# Mutating an antibody Fv against a DUF2622 domain-containing protein

The starting design was an antibody Fv set against a helical stretch and the acidic C-terminal tail of its target, a DUF2622 domain-containing protein from Enterobacteriaceae (possibly one domain of it). All complexes here were modeled, so the structures and binding outcomes are predictions, not measurements.

Target: MAKFTVRVELHGAGDSHYDALYEAMAAEGFTKTITSVSGVVYDLPHGEYNYSSEESVGEVRTKVSAIADKIISNSVLVTRSSGRSWVGLDETDEE

Starting design: VH: QVQLQQPGAELVKPGASVKLSCKASGYLFIYGRMNWVKQRPGQGLEWIGNIYPKKLKTNYNEKFKRKATLTVDTSSSTAYMQLSSLTSDDSAVYYCVRHSHYYNSLGYWGQGTLVTVSA VL: DIVMTQAAPSVSVTPGESVSISCRSSKSLLKSNGNNRLYWFLQRPGQSPQLLIYRASNRASGVPDRFSGSGSGTAFTLRISRVEAEDVGVYYCLQLAQKPYTFGAGTKLELK

The predicted pose of the binder on its target:
């Protein structure tokens, strides 16, 4: 299982476009959360997603691009992550 | 476009129950947490609770736990709130409100249903 | 339960002037990441509430820059400069720091 960090920037978008992106990504198994080693769950920044799969980075990028293209003009970056670190994120207040 | 369709009004008798509907469209229903908010004249706004349709998980304000029951029908993209043992104190406007992940807040409001409890 | 207090039930303002609306919470709304889980809503007559300010100080999309939020912890202020007729309505603060989520009682803005 590889871990991916996905960044989607929606061009000329507002709040409703990013809410639509959240839902479409969630339906494909992407989460806007990341879990610390101590088990605390945090919300990722807008347009950023966490994903785990056996797919290649190119396959994940293609899947994400297909999702985002149905919403609005966009830029997509997919990174296969060997580690992630963060500061300033909200703890998830919903399960 | 997120749309939450609520009936404009419900006239009900004291002691009865009513089931308020909120028909959702323009988003993937099971991924949108649905809140319910009560507004009485002079009482402001009160959060009743929410339901997450994907997991059927509910959270209730303890004040409403014996008054309101939150359910969903995912096949029709409809959220429901049943109010039981109605009294005049239950006469109010009731809003369904979908969570906005962007703001992490009450972001998408229905137009509200006016419930009138009258003999 | 966190009690939200809006001390003024109403404020009157002359069009073009500025007004401030206060909100206090019985417990701190400040999270460890520095964000306050405090939100401001406007309900115009006959309409549903709409979000104006999120996380105490950030304007929601489409909200004019004459609306600004400030404060932290337990004391918060919504400031409206150059008040217009469309600003008439009831302003509510809401905390999302702890369930049950709770609103202030509202402050009605009226024009002189």
């Amino acid at each position: 299982m590889a871990k991916f960090t996905v960044r989607v920037e929606l061009h000329g978008a507002g709040d409703s476009h990013y809410d639509a992106l959240y839902e479409a990504m969630a339906a494909e198994g992407f989460t806007k959360t990341i879990t610390s080693v101590s088990g605390v769950v945090y919300d990722l920044p807008h347009g950023e997603y966490n994903y785990s799969s056996e797919e290649s980075v190119g396959e994940v990028r293609t899947k994400v691009s297909a999702i985002a293209d149905k919403i609005i003009s966009n830029s997509v970056l997919v990174t296969r992550s060997s580690g992630r670190s963060w500061v300033g994120l909200d703890e998830t207040d919903e399960e | 476009q997120v749309q939450l369709q609520q009936p404009g009004a419900e006239l009900v008798k004291p002691g009865a129950s009513v089931k308020l509907s909120c028909k959702a469209s323009g988003y993937l229903f099971i991924y949108g947490r649905m809140n319910w908010v009560k507004q009485r004249p002079g009482q402001g706004l009160e959060w009743i609770g929410n339901i997450y349709p994907k997991k059927l998980k509910t959270n209730y304000n303890e004040k409403f736990k014996r008054k309101a029951t939150l359910t969903v029908d995912t096949s029709s993209s409809t959220a429901y709130m049943q109010l039981s043992s109605l009294t005049s104190d239950d006469s109010a406007v009731y809003y369904c409100v979908r969570h906005s992940h962007y703001y992490n807040s009450l972001g998408y409001w229905g137009q509200g249903t006016l419930v009138t409890v009258s003999a | 339960d966190i009690v939200m207090t809006q001390a003024a039930p109403s404020v009157s303002v002359t069009p073009g002037e500025s007004v401030s609306i206060s909100c206090r919470s019985s417990k701190s709304l400040l999270k460890s990441n520095g964000n306050n889980r405090l939100y401001w809503f406007l309900q115009r007559p006959g309409q549903s509430p709409q979000l104006l300010i999120y996380r105490a100080s950030n304007r929601a999309s489409g909200v004019p820059d004459r609306f600004s939020g400030s404060g932290s912890g337990t004391a918060f202020t919504l400031r409206i400069s150059r008040v217009e007729a469309e600003d008439v309505g009831v302003y509510y603060c809401l905390q999302l720091a702890q369930k049950p989520y709770t609103f202030g009682a509202g402050t009605k803005l009226e024009l002189k």

Numbering is sequential along each chain, with no antibody scheme applied.

The heavy chain covered the helical stretch. Its Tyr27, Leu28, Tyr31 and Arg98 surrounded target Glu23, while Ser100, His101, Tyr102, Tyr103 and Tyr108 in CDR-H3 hydrogen-bonded to target Asp19 or Asp15. Along the tail, light-chain Asn33 lay against target Gly88 to Asp90. Light-chain Arg37 and Lys99 and heavy-chain Arg33 and Lys57 formed salt bridges with the target's run of Asp93, Glu94 and Glu95.

Each round was compared with the reference, the best design up to that point.

## Round 1: light-chain N33Y and K99I

Asn33 packed against target Gly88, Leu89 and Asp90, hydrogen-bonding to Asp90 and the Gly88 backbone. Lys99 formed a salt bridge with target Glu94. The pair was disfavored by the calculation and dropped. Tyr33 rested on target Val87 and Gly88 without hydrogen bonds, Ile99 made no lasting contact, and light-chain Tyr101 lost its bond to Glu94. Losing polar partners for the tail probably hurt, though neither mutation was isolated.

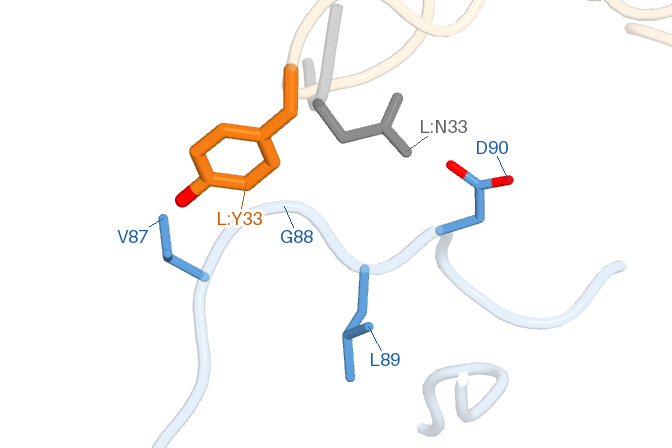
Light-chain N33Y beside target Val87 to Asp90, with the old side chain gray, the new one orange and target residues blue. Each close-up shows one of several predicted models, with close polar atoms joined by dashes; the text counts only contacts that most of the models share.

## Round 2: light-chain L96N

Leu96 in CDR-L3 only grazed target Asp93. Predicted binding was unchanged, and the reference stayed. Asn96 was just as peripheral, which may explain why trading a hydrophobic side chain for an amide mattered little.

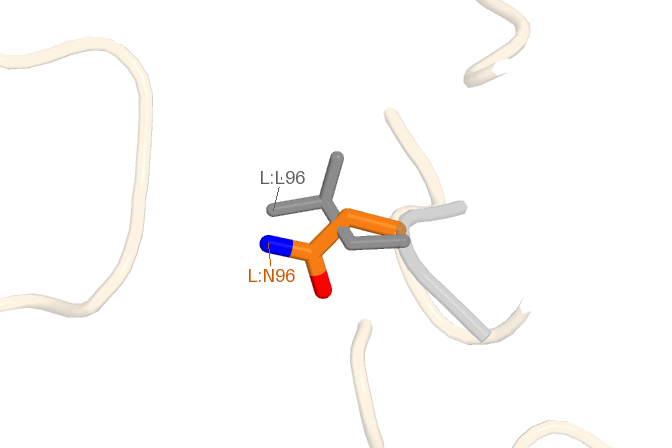
Light-chain L96N, with no target residue near enough to draw.

## Round 3: heavy-chain Y31S and R98A

Tyr31 in CDR-H1 lay across target Glu23, Ala26 and Ala27, and Arg98 in CDR-H3 paired with Glu23. Predicted binding was greatly reduced, and both mutations were discarded. Ser31 scarcely reached the helix, Ala98 held no contact, and heavy-chain Leu28 lost its backbone bond to Glu23. Contacts with target Glu94 also thinned. Removing both a packing surface and a countercharge likely loosened the hold on the helix.

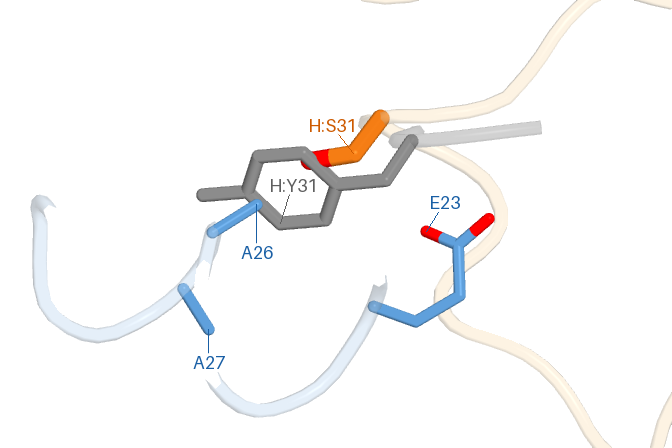
Heavy-chain Y31S with target Glu23, Ala26 and Ala27.

## Round 4: heavy-chain Y31E and S100Y

Tyr31 covered target Glu23, Ala26 and Ala27, while Ser100 hydrogen-bonded to target Asp19. The calculation strongly disfavored this pair, which was dropped. The Fv could not be placed reliably, leaving the new contacts unknown. A carboxylate near Glu23 could be repelled, and a ring replacing a small serine could crowd Asp19, but both explanations are conjecture.

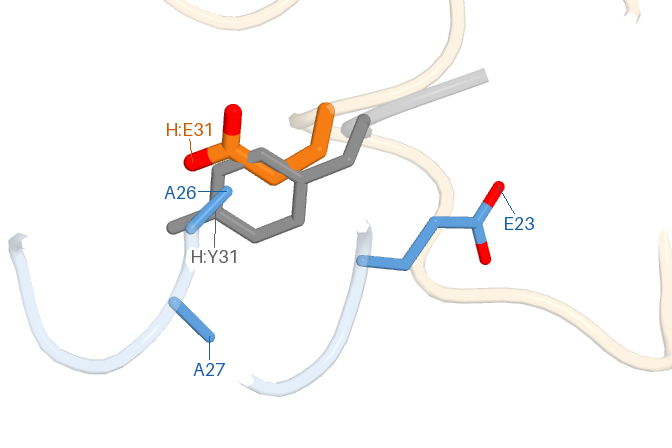
Heavy-chain Y31E with target Glu23, Ala26 and Ala27.

## Round 5: light-chain S32D

Ser32 in CDR-L1 brushed target Glu91. The mutation was predicted to be neutral and was not kept. Asp32 had no persistent contact, so its charge probably stayed far enough from the acidic tail to be tolerated.

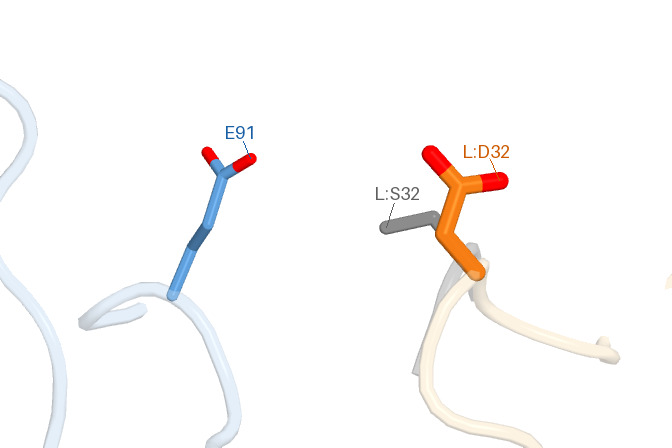
Light-chain S32D with target Glu91.

## Round 6: heavy-chain G32A

Gly32 in CDR-H1 had no stable contact with the target. Predicted binding improved, and G32A entered the reference. Ala32 made only glancing contact with target Glu23, too little to explain the gain. Alanine restricts the backbone more than glycine, so it may have steadied the loop carrying Tyr31.

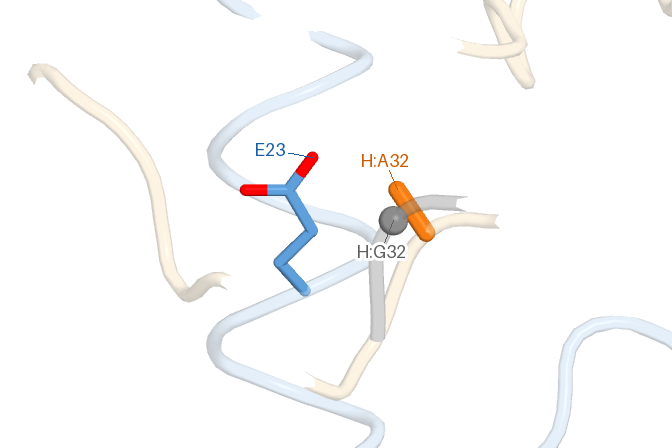
Heavy-chain G32A with target Glu23.

## Round 7: light-chain K99R

In the new reference, Lys99 in CDR-L3 merely skimmed target Asp93. Arginine left predicted binding unchanged and was not adopted. It did form a salt bridge with target Glu94, but an ion pair near a chain end may barely repay the cost of ordering and desolvating its partners.

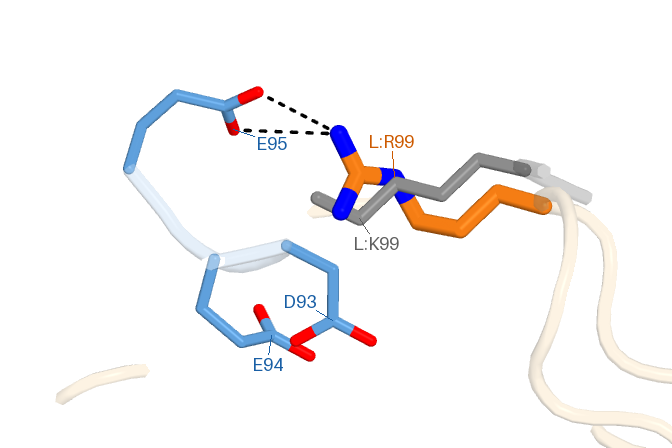
Light-chain K99R with target Asp93, Glu94 and Glu95.

## Round 8: heavy-chain Y31F

Tyr31 still sat against target Glu23, Ala26 and Ala27. The calculation had no preference, so tyrosine stayed. Phe31 covered the same residues, suggesting that the ring did the work on this alanine-rich patch and the hydroxyl was dispensable.

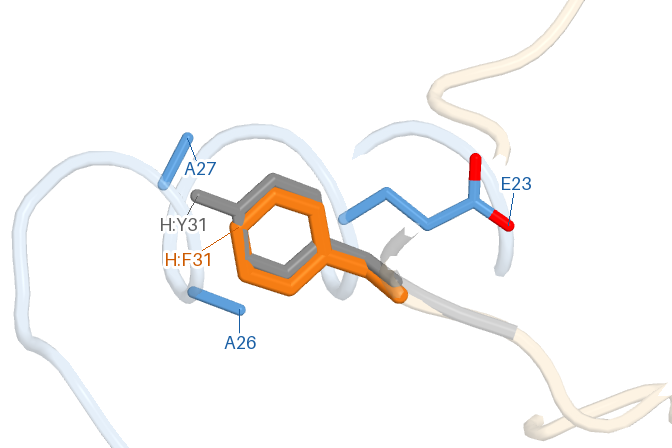
Heavy-chain Y31F with target Glu23, Ala26 and Ala27.

## Round 9: heavy-chain R98N

In this reference, Arg98 bridged target Asp19 and Glu23. The mutation was predicted to be strongly deleterious and was rejected. No dependable binding geometry emerged. A short, neutral amide presumably could neither reach these neighboring carboxylates nor offset their charge.

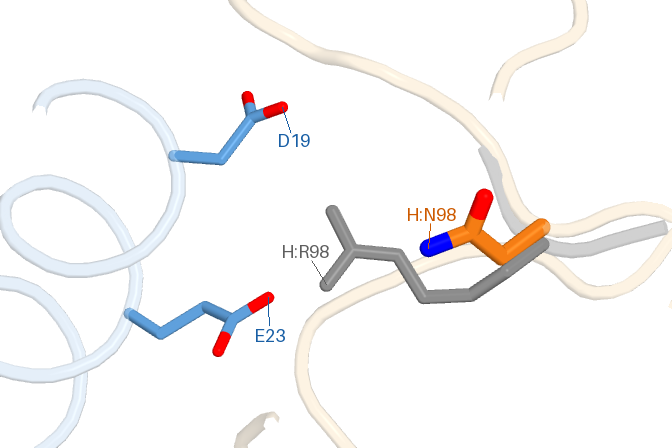
Heavy-chain R98N with target Asp19 and Glu23.

## Round 10: heavy-chain H101F

His101 packed against target Asp19, Tyr22 and Glu23, hydrogen-bonding to Glu23 and, through its backbone, to Asp19. Predicted binding held level, and histidine remained. Phe101 kept the Asp19 and Tyr22 contacts and exchanged Glu23 for target Lys32, while heavy-chain Lys57 lost its bridge to target Glu95. Either ring seemed able to supply the packing, and the backbone bond survived the swap.

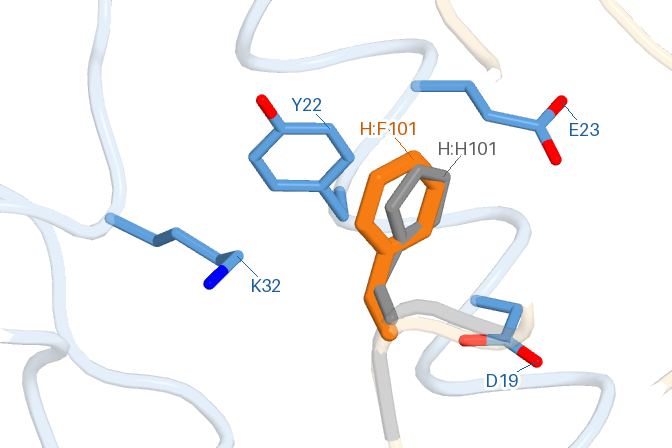
Heavy-chain H101F with target Asp19, Tyr22, Glu23 and Lys32.

## Round 11: heavy-chain Y31R

Tyr31 spanned target Glu23 and the nearby Ala26 and Ala27. Arginine was heavily disfavored by the calculation and discarded. The modeled complex was too uncertain to read contacts from. Since phenylalanine had been tolerated, this site probably needed a flat, nonpolar surface more than another positive charge near Glu23.

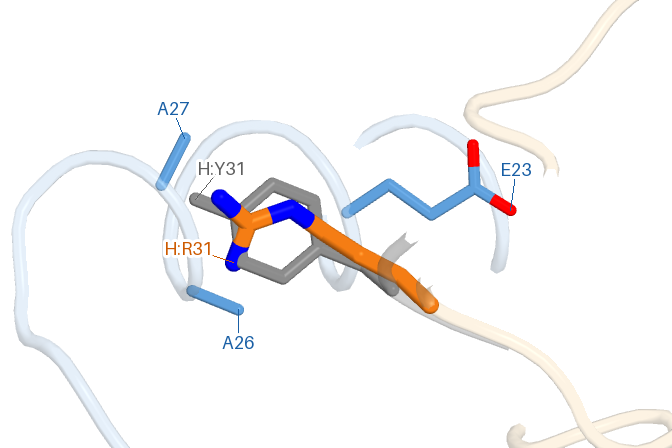
Heavy-chain Y31R with target Glu23, Ala26 and Ala27.

## Round 12: light-chain K31R

Lys31 in CDR-L1 had no consistent partner on the target. The mutation was predicted to be beneficial and joined heavy-chain G32A in the reference. Arg31 formed a salt bridge with target Asp93. Heavy-chain Asn59 and light-chain Lys99 picked up contacts with target Glu94, although heavy-chain Lys57 lost its bridge to Glu95. With charge unchanged, arginine's longer reach and broad guanidinium group were the likely advantage.

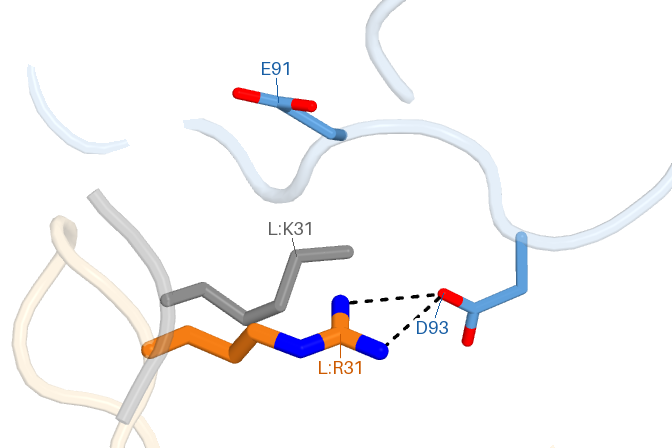
Light-chain K31R with target Glu91 and Asp93.

## Round 13: heavy-chain Y52K and light-chain R31Y

Heavy-chain Tyr52 in CDR-H2 lightly touched target Glu95, and light-chain Arg31 paired with target Asp93. Together the mutations reduced predicted binding, and neither was kept. Lys52 packed against target Glu94 without a salt bridge, and light-chain Tyr31 found no steady partner. The lost Asp93 bridge is a plausible cause, but Y52K may have contributed.

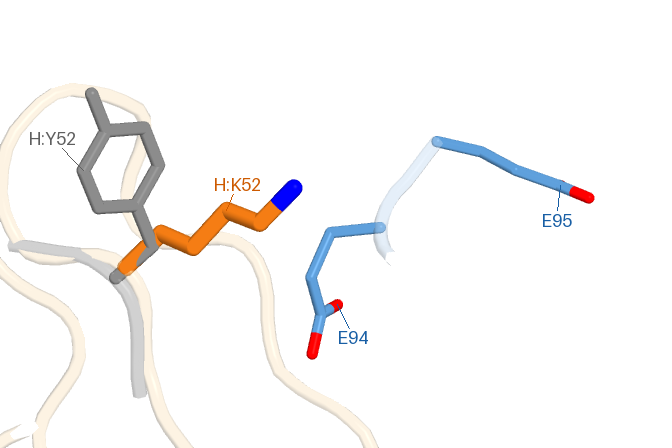
Heavy-chain Y52K with target Glu94 and Glu95.

## Round 14: heavy-chain R98K and light-chain L96N

Arg98 paired with target Asp19 and Glu23, while Leu96 just reached target Asp93. The calculation favored the combination, and both mutations entered the reference.

Lys98 bridged only Glu23, and Asn96 remained marginal. Heavy-chain Leu28 gained packing against target Ala24, and light-chain Arg31 gained a salt bridge to target Asp90. Meanwhile, heavy-chain His101 and Asn59 lost their hydrogen bonds to target Glu23 and Glu94, respectively. The Fv may have settled differently while retaining the charge at Glu23. The earlier neutral result for L96N points toward R98K, but it came from a different reference, so a joint effect remains possible.

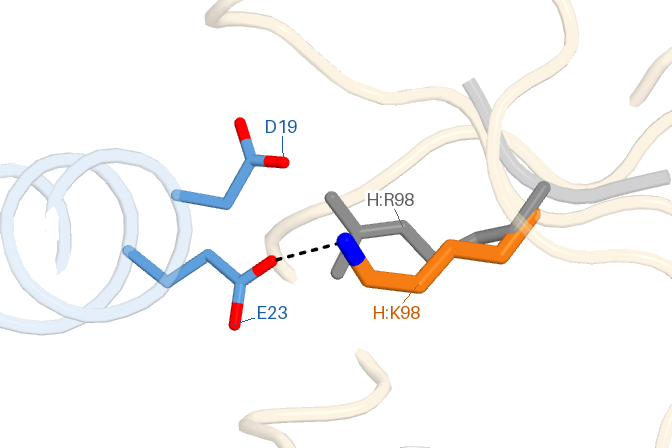
Heavy-chain R98K with target Asp19 and Glu23.

## Round 15: heavy-chain Y103K

Tyr103 leaned on target Asp15 and hydrogen-bonded to it. Predicted binding was unchanged, so the reference stood. Lys103 made a salt bridge with Asp15, but heavy-chain Tyr102 lost its backbone bond to target His46, and light-chain Asn33 let go of target Gly88. The gains and losses may have canceled.

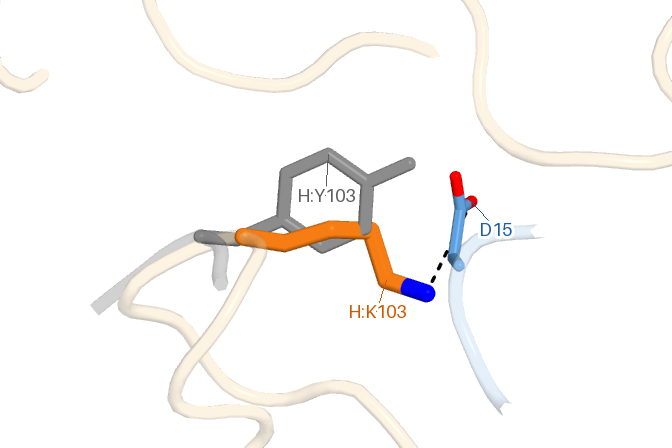
Heavy-chain Y103K with target Asp15.

## Round 16: heavy-chain Y103N

Tyr103 again started with its packing and hydrogen bond to target Asp15. Asparagine was predicted to be neutral and was not retained. It preserved both interactions, and light-chain Ser61 added bonds to Asp15, while the same His46 and Gly88 contacts were lost. Quite different polar side chains apparently suited this aspartate.

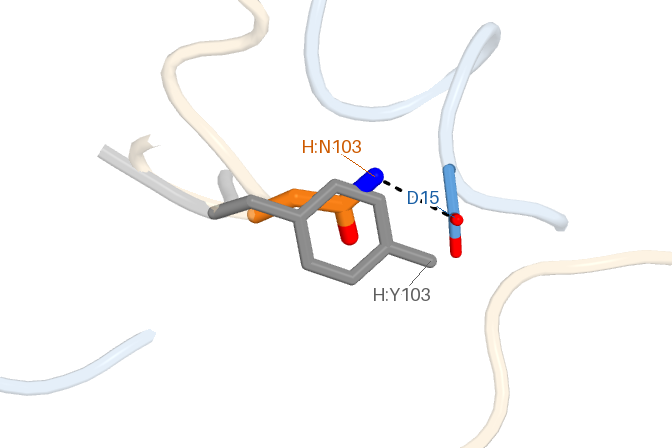
Heavy-chain Y103N with target Asp15.

## Round 17: heavy-chain S100N

Ser100 hydrogen-bonded to target Asp19. The calculation neither favored nor disfavored asparagine, and serine stayed. Asn100 packed against Asp19 and bonded to target Asp15 instead. Heavy-chain Lys98 gained a bridge to Asp19 as Tyr102 lost its backbone bond there, suggesting a polar network that rearranged without net benefit.

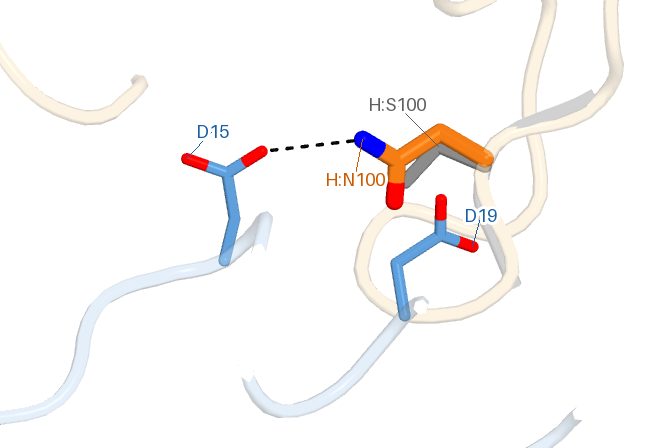
Heavy-chain S100N with target Asp15 and Asp19.

## Round 18: light-chain N33S

Asn33 lay along target Gly88, Leu89 and Asp90 and bonded to the Gly88 backbone. Predicted binding stayed about the same, and the mutation was not carried forward. Ser33 packed against Asp90 and hydrogen-bonded to it, so one small polar residue seemingly stood in for another.

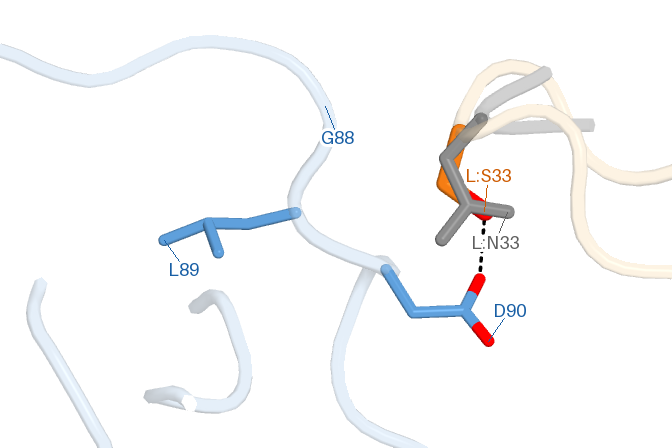
Light-chain N33S with target Gly88, Leu89 and Asp90.

## The final design

The best design was the reference from round 14, carrying heavy-chain G32A and R98K and light-chain K31R and L96N. Its predicted binding was greatly improved over the start, and its interface was modeled with confidence.

Final design: VH: QVQLQQPGAELVKPGASVKLSCKASGYLFIYARMNWVKQRPGQGLEWIGNIYPKKLKTNYNEKFKRKATLTVDTSSSTAYMQLSSLTSDDSAVYYCVKHSHYYNSLGYWGQGTLVTVSA VL: DIVMTQAAPSVSVTPGESVSISCRSSKSLLRSNGNNRLYWFLQRPGQSPQLLIYRASNRASGVPDRFSGSGSGTAFTLRISRVEAEDVGVYYCLQNAQKPYTFGAGTKLELK

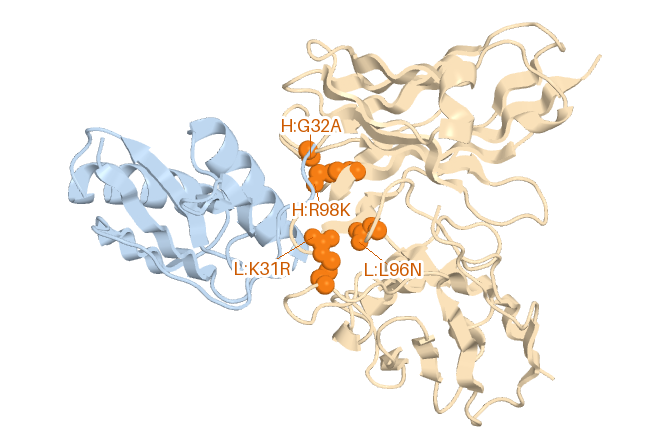
The final complex, with the target pale blue, the binder pale orange and side chains that differ from the start as orange spheres.

## What this target wants from a binder

On the target's helix, the predictions favored an aromatic ring at heavy-chain 31 over Glu23, Ala26 and Ala27, and a positive charge at heavy-chain 98 facing Glu23, with lysine in the best design. They also preferred alanine to glycine at heavy-chain 32. CDR-H3 carried the hydrogen bonds to target Asp15 and Asp19 and accepted serine or asparagine at 100, histidine or phenylalanine at 101, and tyrosine, lysine or asparagine at 103.

On the tail, the predictions favored arginine at light-chain 31 for target Asp90 and Asp93, alongside a small polar residue at light-chain 33. Heavy-chain Tyr27, Leu28, Lys57, Tyr102 and Tyr108 and light-chain Arg37 also lined the final interface but were never varied.

The calculations argued most clearly against replacing the ring at heavy-chain 31 with a nonaromatic residue or removing the charge at heavy-chain 98. Paired mutations that stripped polar partners from the tail were also disfavored. Although the site is acidic, extra positive charge or a new salt bridge did not reliably improve predicted binding, so placement appeared to matter more than net charge.